The starting design is a 114-residue nanobody (VHH) directed at the endoribonuclease HigB.

Target sequence: MIKSFRHKGLKRFYSSGSTAGIQVDHAKKLRMQLAALDTAISVEDMDIPGFRLHPLKGKDKGRWSIWVNGNWRMTFEFRDGNAYILDYEDYH

Starting nanobody: QVQLQESGGGLVQAGGSLRLSCAASGSTETFDLMGWYRQAPGKQREFVAISVEGRTFYAGSVKGRFTISRDNAKNTVYLQMNSLEPEDTAVYYCNVMLGRDDYWGQGTQVTVSA

Modelled complex:
């Protein structure tokens, strides 16, 4: 289950459907990815074709990344069936 | 213009079942995403279930009890709700997406009594 967000626009999109804080072209992909995170019981459940699930390194060790579109990623921590500190980032 | 009409809500005792329907009109194209969200009093809207790209996803609180299905010929999405509990009491909203366009229904009340 999703427990917390870092990104306010992504949180609003998740909570109310408002696209004001995200790129509207990403809305379908983000909705699918958020639904997948809500259903996941382990992080490997996020290894879905097109998501490009991988662990982050360095200062972000302990976080995971999935691909949204272009350089954009959704990142999160995952433990005990829950997702924490969701972010929505442009990785240029 | 796409319009959504939810139906099938109502009052049911705990352990009971309901089937929600949402018919989309005003489009001849099949929607990319069709799904259900709910909002209980005093809470934020939460994800229930979606059907997208041949896949289905369920919130953990409803997995195994609720089943989403769709009839693309009728542009209609269904939510079969079994083993209902008082915590399932909410307004249920239909959501559909076509490309960049995101549409929401007006909601249908589901009330589960103990």

Every structure and effect on binding described here is computed, not measured. Residues are numbered sequentially along each chain, rather than by an antibody scheme.

The nanobody sits on a mostly helical surface. Its D102 forms a salt bridge with target R31, to which its Y37 and N95 hydrogen-bond. Binder L33 and M97 lie against target K28 and R31, while binder E53 and R100 pair with target K28 and D25, respectively. Binder F47, I50, V52, R55 and F57 cover a hydrophobic patch of target M32, A35, A36 and I48. Each variant is made from and compared with the template, the best design so far.

What happens when D102R reverses the charge that pairs with target R31? The variant ranks far worse, and no reliable pose emerges. Two arginines facing each other probably turn attraction into repulsion.

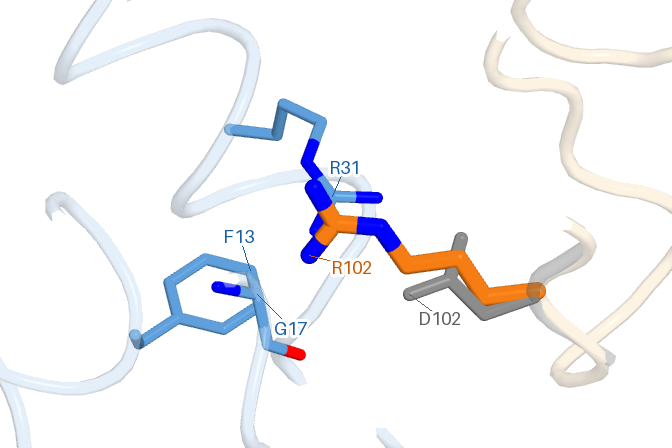
D102R is overlaid on the earlier pose, with the old side chain gray, the new one orange and target F13, G17 and R31 blue. Here and below, any dashes link polar atoms that lie close in one sampled model; the text counts only contacts that most of the models share.

How does E53Q fare, with a neutral amide replacing the acid bridged to target K28? Predicted affinity decreases sharply, and the nanobody's placement becomes uncertain. Glutamine is about the size of glutamate, so the lost charge is the likely cause.

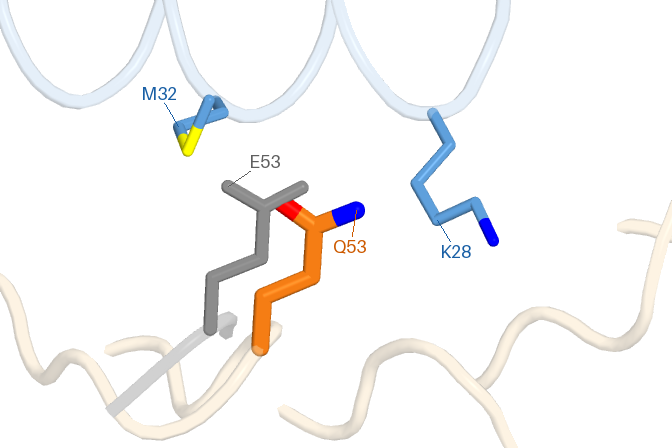
E53Q is shown with target K28 and M32.

What does L33Y do to the leucine site against target K28 and R31? It ranks much worse, without a dependable pose. A bulky, rigid ring may not fit beside these two long side chains.

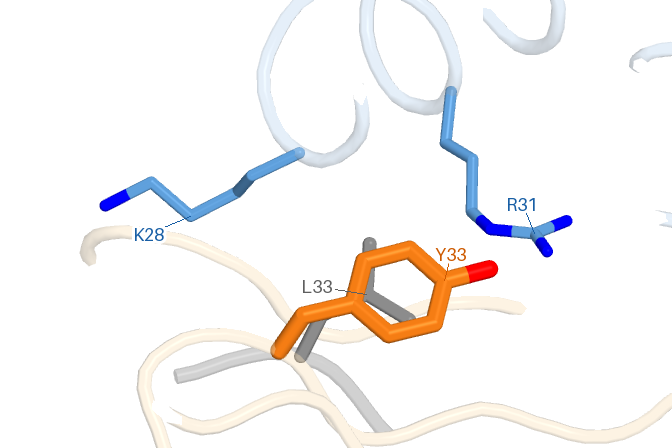
L33Y appears beside target K28 and R31.

What about M97V, which shortens a side chain touching target A27, K28 and R31? There is a large decrease in predicted affinity. The binding geometry is unresolved, but branched valine probably lacks the reach to span all three residues.

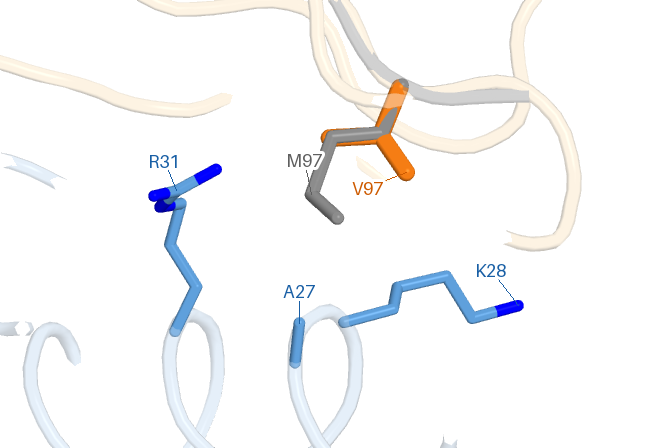
M97V is overlaid on the earlier pose, near target A27, K28 and R31.

How does N95D affect a position that hydrogen-bonds to target R31? The variant ranks worse and cannot be placed with confidence. Although an acid might attract arginine, binder D102 already pairs with this one, and a second negative charge may be costly to bury nearby.

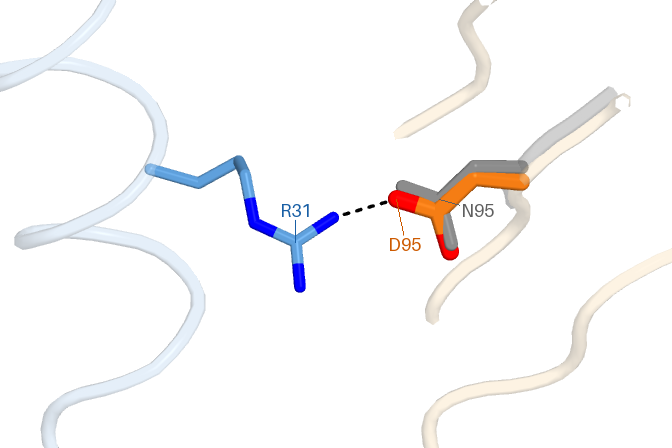
N95D is shown with target R31.

What if E53W puts a large aromatic in place of the salt bridge to target K28? The design ranks far worse, with no trustworthy pose. As with glutamine, the missing charge is a plausible reason, and bulk may add to it.

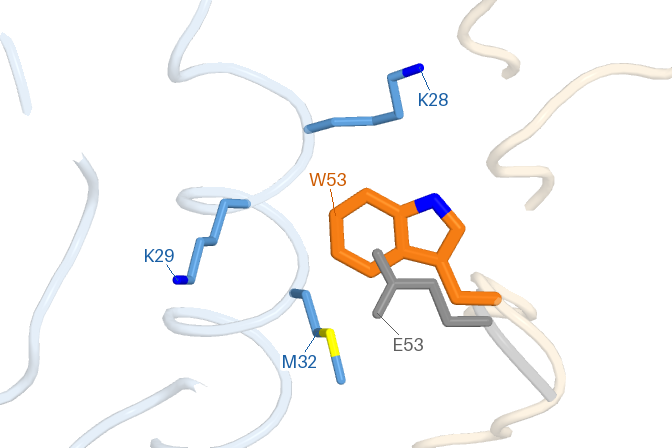
E53W appears with target K28, K29 and M32.

What comes of E29S, at a CDR1 position with no steady target contact? Predicted affinity increases, and this variant becomes the template. Serine makes no steady contact either, although binder R45 gains a hydrogen bond to the backbone of target S16. The effect seems indirect, as local contacts do not explain it.

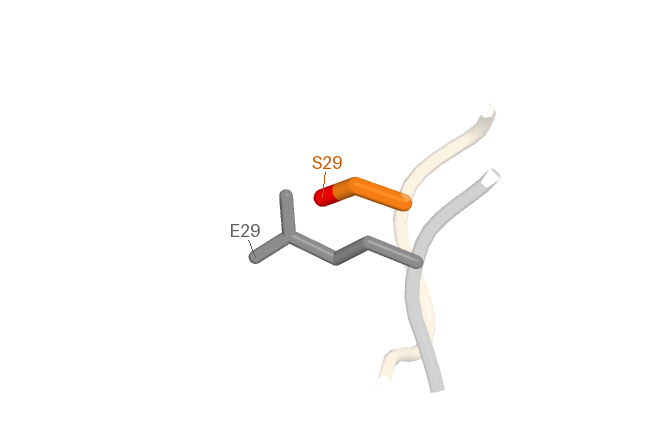
E29S is shown with no target residue close enough to draw.

How do T56I and Y58H fare together, where the threonine has no steady contact and the tyrosine only grazes target T39? The pair ranks better, and both replacements are kept. Binder H58 makes a backbone hydrogen bond to target T39, while I56 still has no regular partner. CDR2 may settle more favorably, but neither replacement can be credited alone.

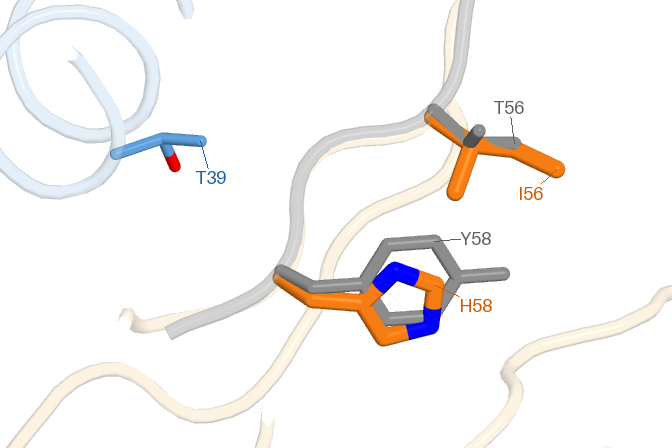
T56I and Y58H are shown with target T39.

What does F57W do by enlarging the ring that now rests on target M32, A36 and I48? The ranking is about the same, so the template stays. Tryptophan touches target M32, A35, A36 and T39, but not I48. Binder Q44 and R45 gain contacts with target S15, and F47 with target T39, while binder H58 loses its hydrogen bond and R55 its contact with target P49. These gains and losses may cancel.

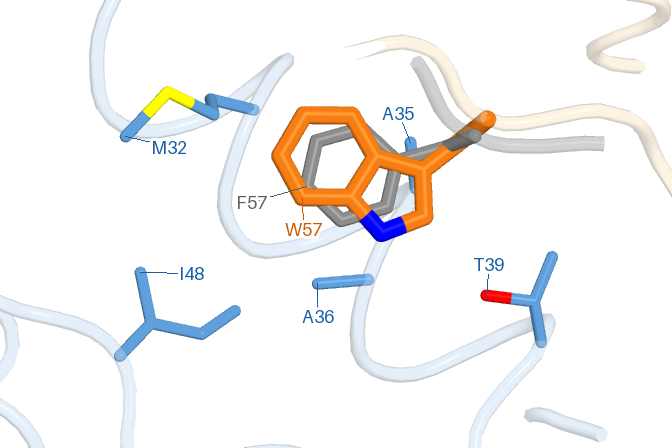
F57W appears with target M32, A35, A36, T39 and I48.

And F57Y, which adds a hydroxyl to that same ring on the hydrophobic patch? Predicted affinity decreases greatly. Tyrosine touches target M32, A35 and A36 but leaves I48, and binder R55 and H58 suffer the same losses as with tryptophan. The hydroxyl may be poorly accommodated, without tryptophan's extra surface to compensate.

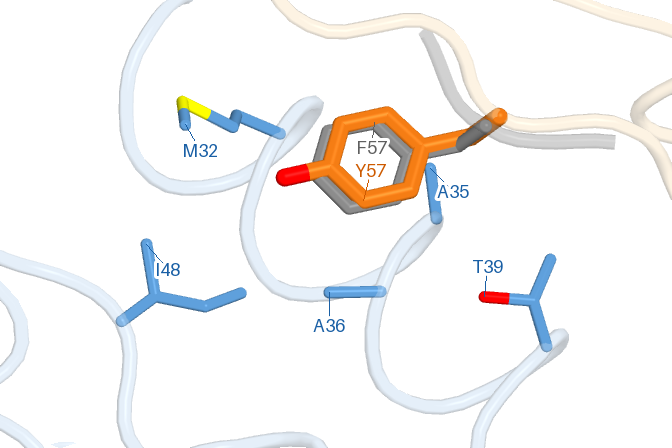
F57Y is shown with target M32, A35, A36, T39 and I48.

What follows when D102N keeps the shape of target R31's salt-bridge partner but removes its charge? This variant ranks far worse. Asparagine hydrogen-bonds to the backbone of target G17 instead, and binder W104 also meets that glycine. Binder R55 and F57 both lose target I48. Together with D102R, this suggests that the salt bridge anchors the interface.

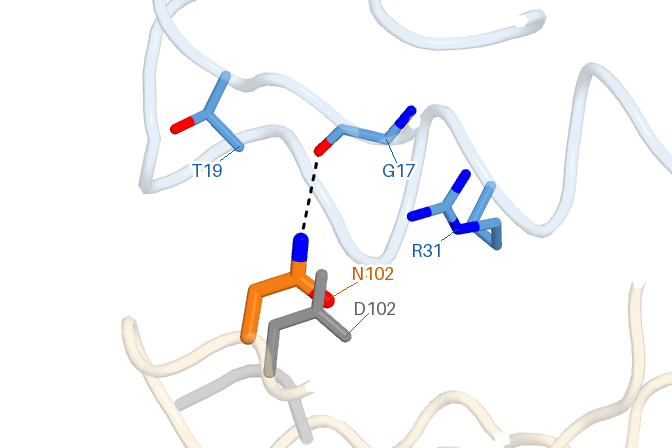
D102N appears with target G17, T19 and R31.

How does M97Y do, placing a ring where methionine spans target A27, K28 and R31? It brings a steep decrease in predicted affinity. Tyrosine keeps the first two contacts but loses the arginine, which binder W104 now touches. Given the valine result, this site seems to favor a long, flexible, unbranched chain.

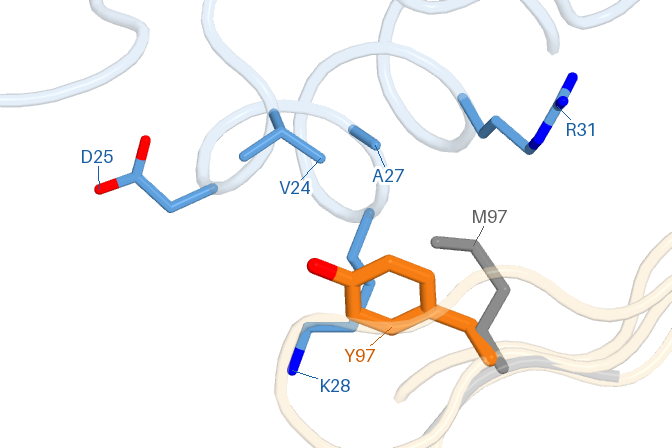
M97Y is shown with target V24, D25, A27, K28 and R31.

Does H58N matter, at the position with a backbone hydrogen bond to target T39? Predicted affinity is essentially unchanged, and histidine stays. Asparagine only brushes the threonine, and binder R55 loses target P49, so neither interaction appears decisive.

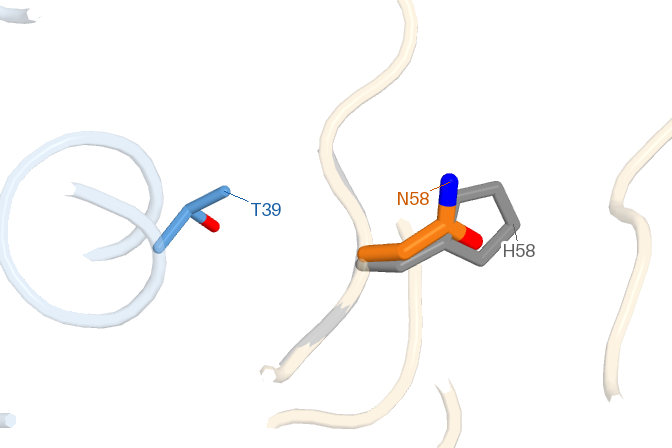
H58N appears beside target T39.

What is the effect of R100Y on the site salt-bridged to target D25? The variant ranks about level with the template and is not adopted. Tyrosine lies against the aspartate, and binder F47 gains contact with target T39, while the H58 hydrogen bond and R55's contact with target P49 disappear. Packing may make up for a salt bridge of modest value.

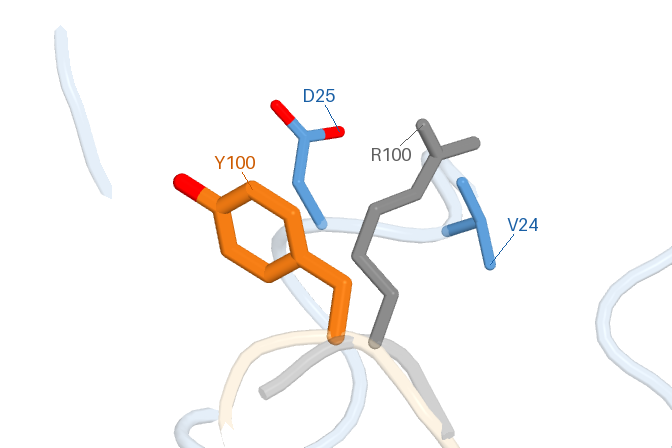
R100Y is shown with target V24 and D25.

What happens with I50M, where isoleucine touches target A35? It ranks better and joins the template. Methionine keeps that contact and also reaches target R31, as does binder W104. The longer, flexible chain probably fills space beside the arginine.

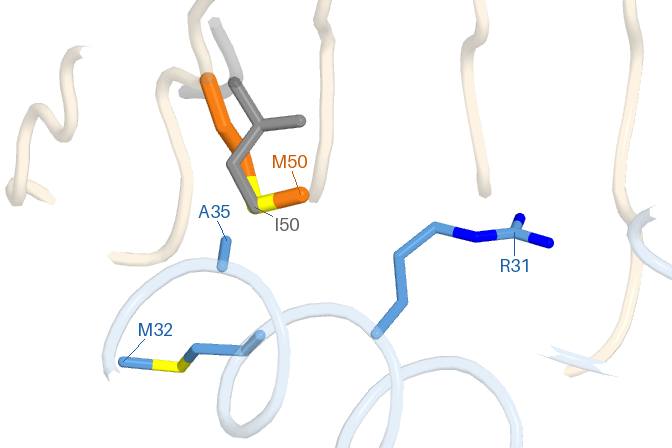
I50M appears with target R31, M32 and A35.

What about E53L with N95Y, when the glutamate now only skims target K28 and M32, and the asparagine lies against and hydrogen-bonds to target R31? Predicted affinity decreases heavily, leaving no reliable pose. Lost charge and crowding around the arginine are both plausible, but their effects cannot be separated.

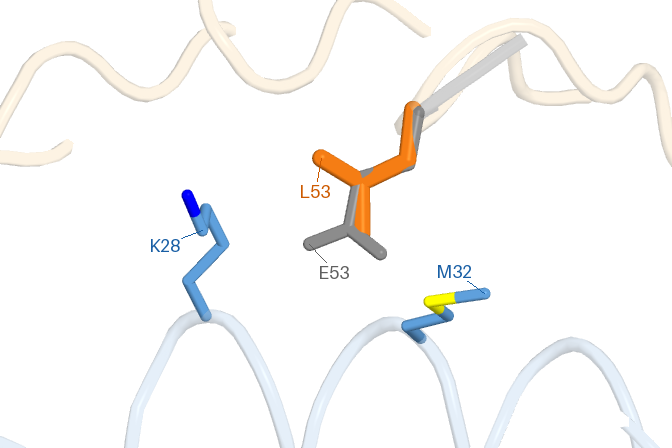
E53L is overlaid on the earlier pose, near target K28 and M32.

How does R55L fare, replacing an arginine that leans on target I48? Predicted affinity increases, and the replacement is carried forward. Leucine makes only glancing contact with target M32 and I48, so added packing does not explain the gain. Removing a charge beside a hydrophobic patch may help.

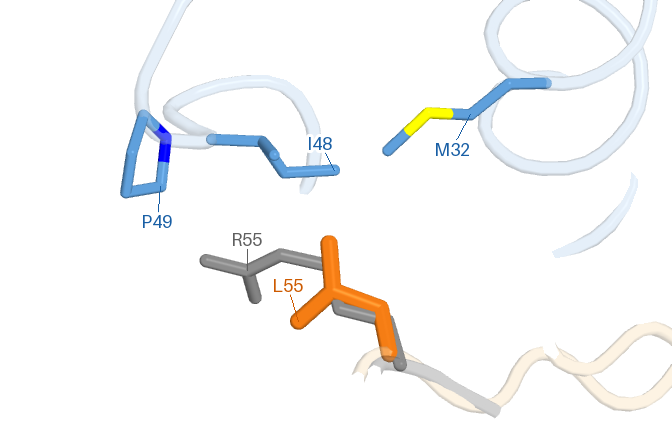
R55L is shown with target M32, I48 and P49.

The best design overall combines E29S, I50M, R55L, T56I and Y58H, and it ranks far better than the start, with a confidently predicted interface.

Final nanobody: QVQLQESGGGLVQAGGSLRLSCAASGSTSTFDLMGWYRQAPGKQREFVAMSVEGLIFHAGSVKGRFTISRDNAKNTVYLQMNSLEPEDTAVYYCNVMLGRDDYWGQGTQVTVSA

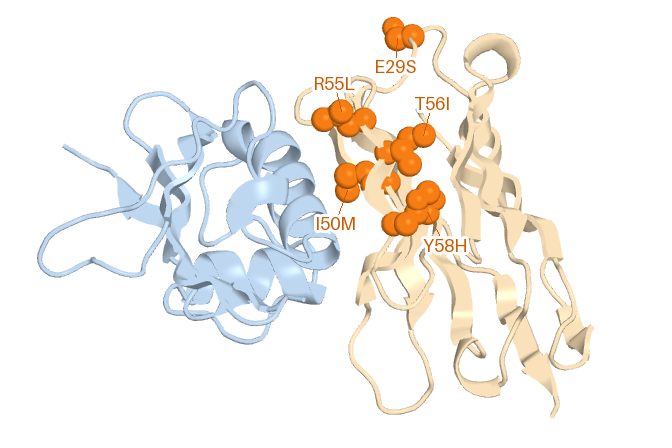
The final complex shows the target in pale blue and the binder in pale orange, with side chains that differ from the start as orange spheres.

What does this target want from a binder? The predictions favor a close fit around target R31 and K28, with acids at binder positions 102 and 53, a neutral asparagine at 95, leucine at 33, and flexible methionines at 50 and 97. On the hydrophobic patch they favor phenylalanine or tryptophan at binder position 57, and leucine over arginine at 55. Binder S29 and the pair I56 and H58 are also favored, for less clear reasons, while position 58 tolerates asparagine and 100 tolerates tyrosine. They argue against removing either key acid, adding an acid at 95, putting valine at 97, or placing tyrosine at 33, 57 or 97.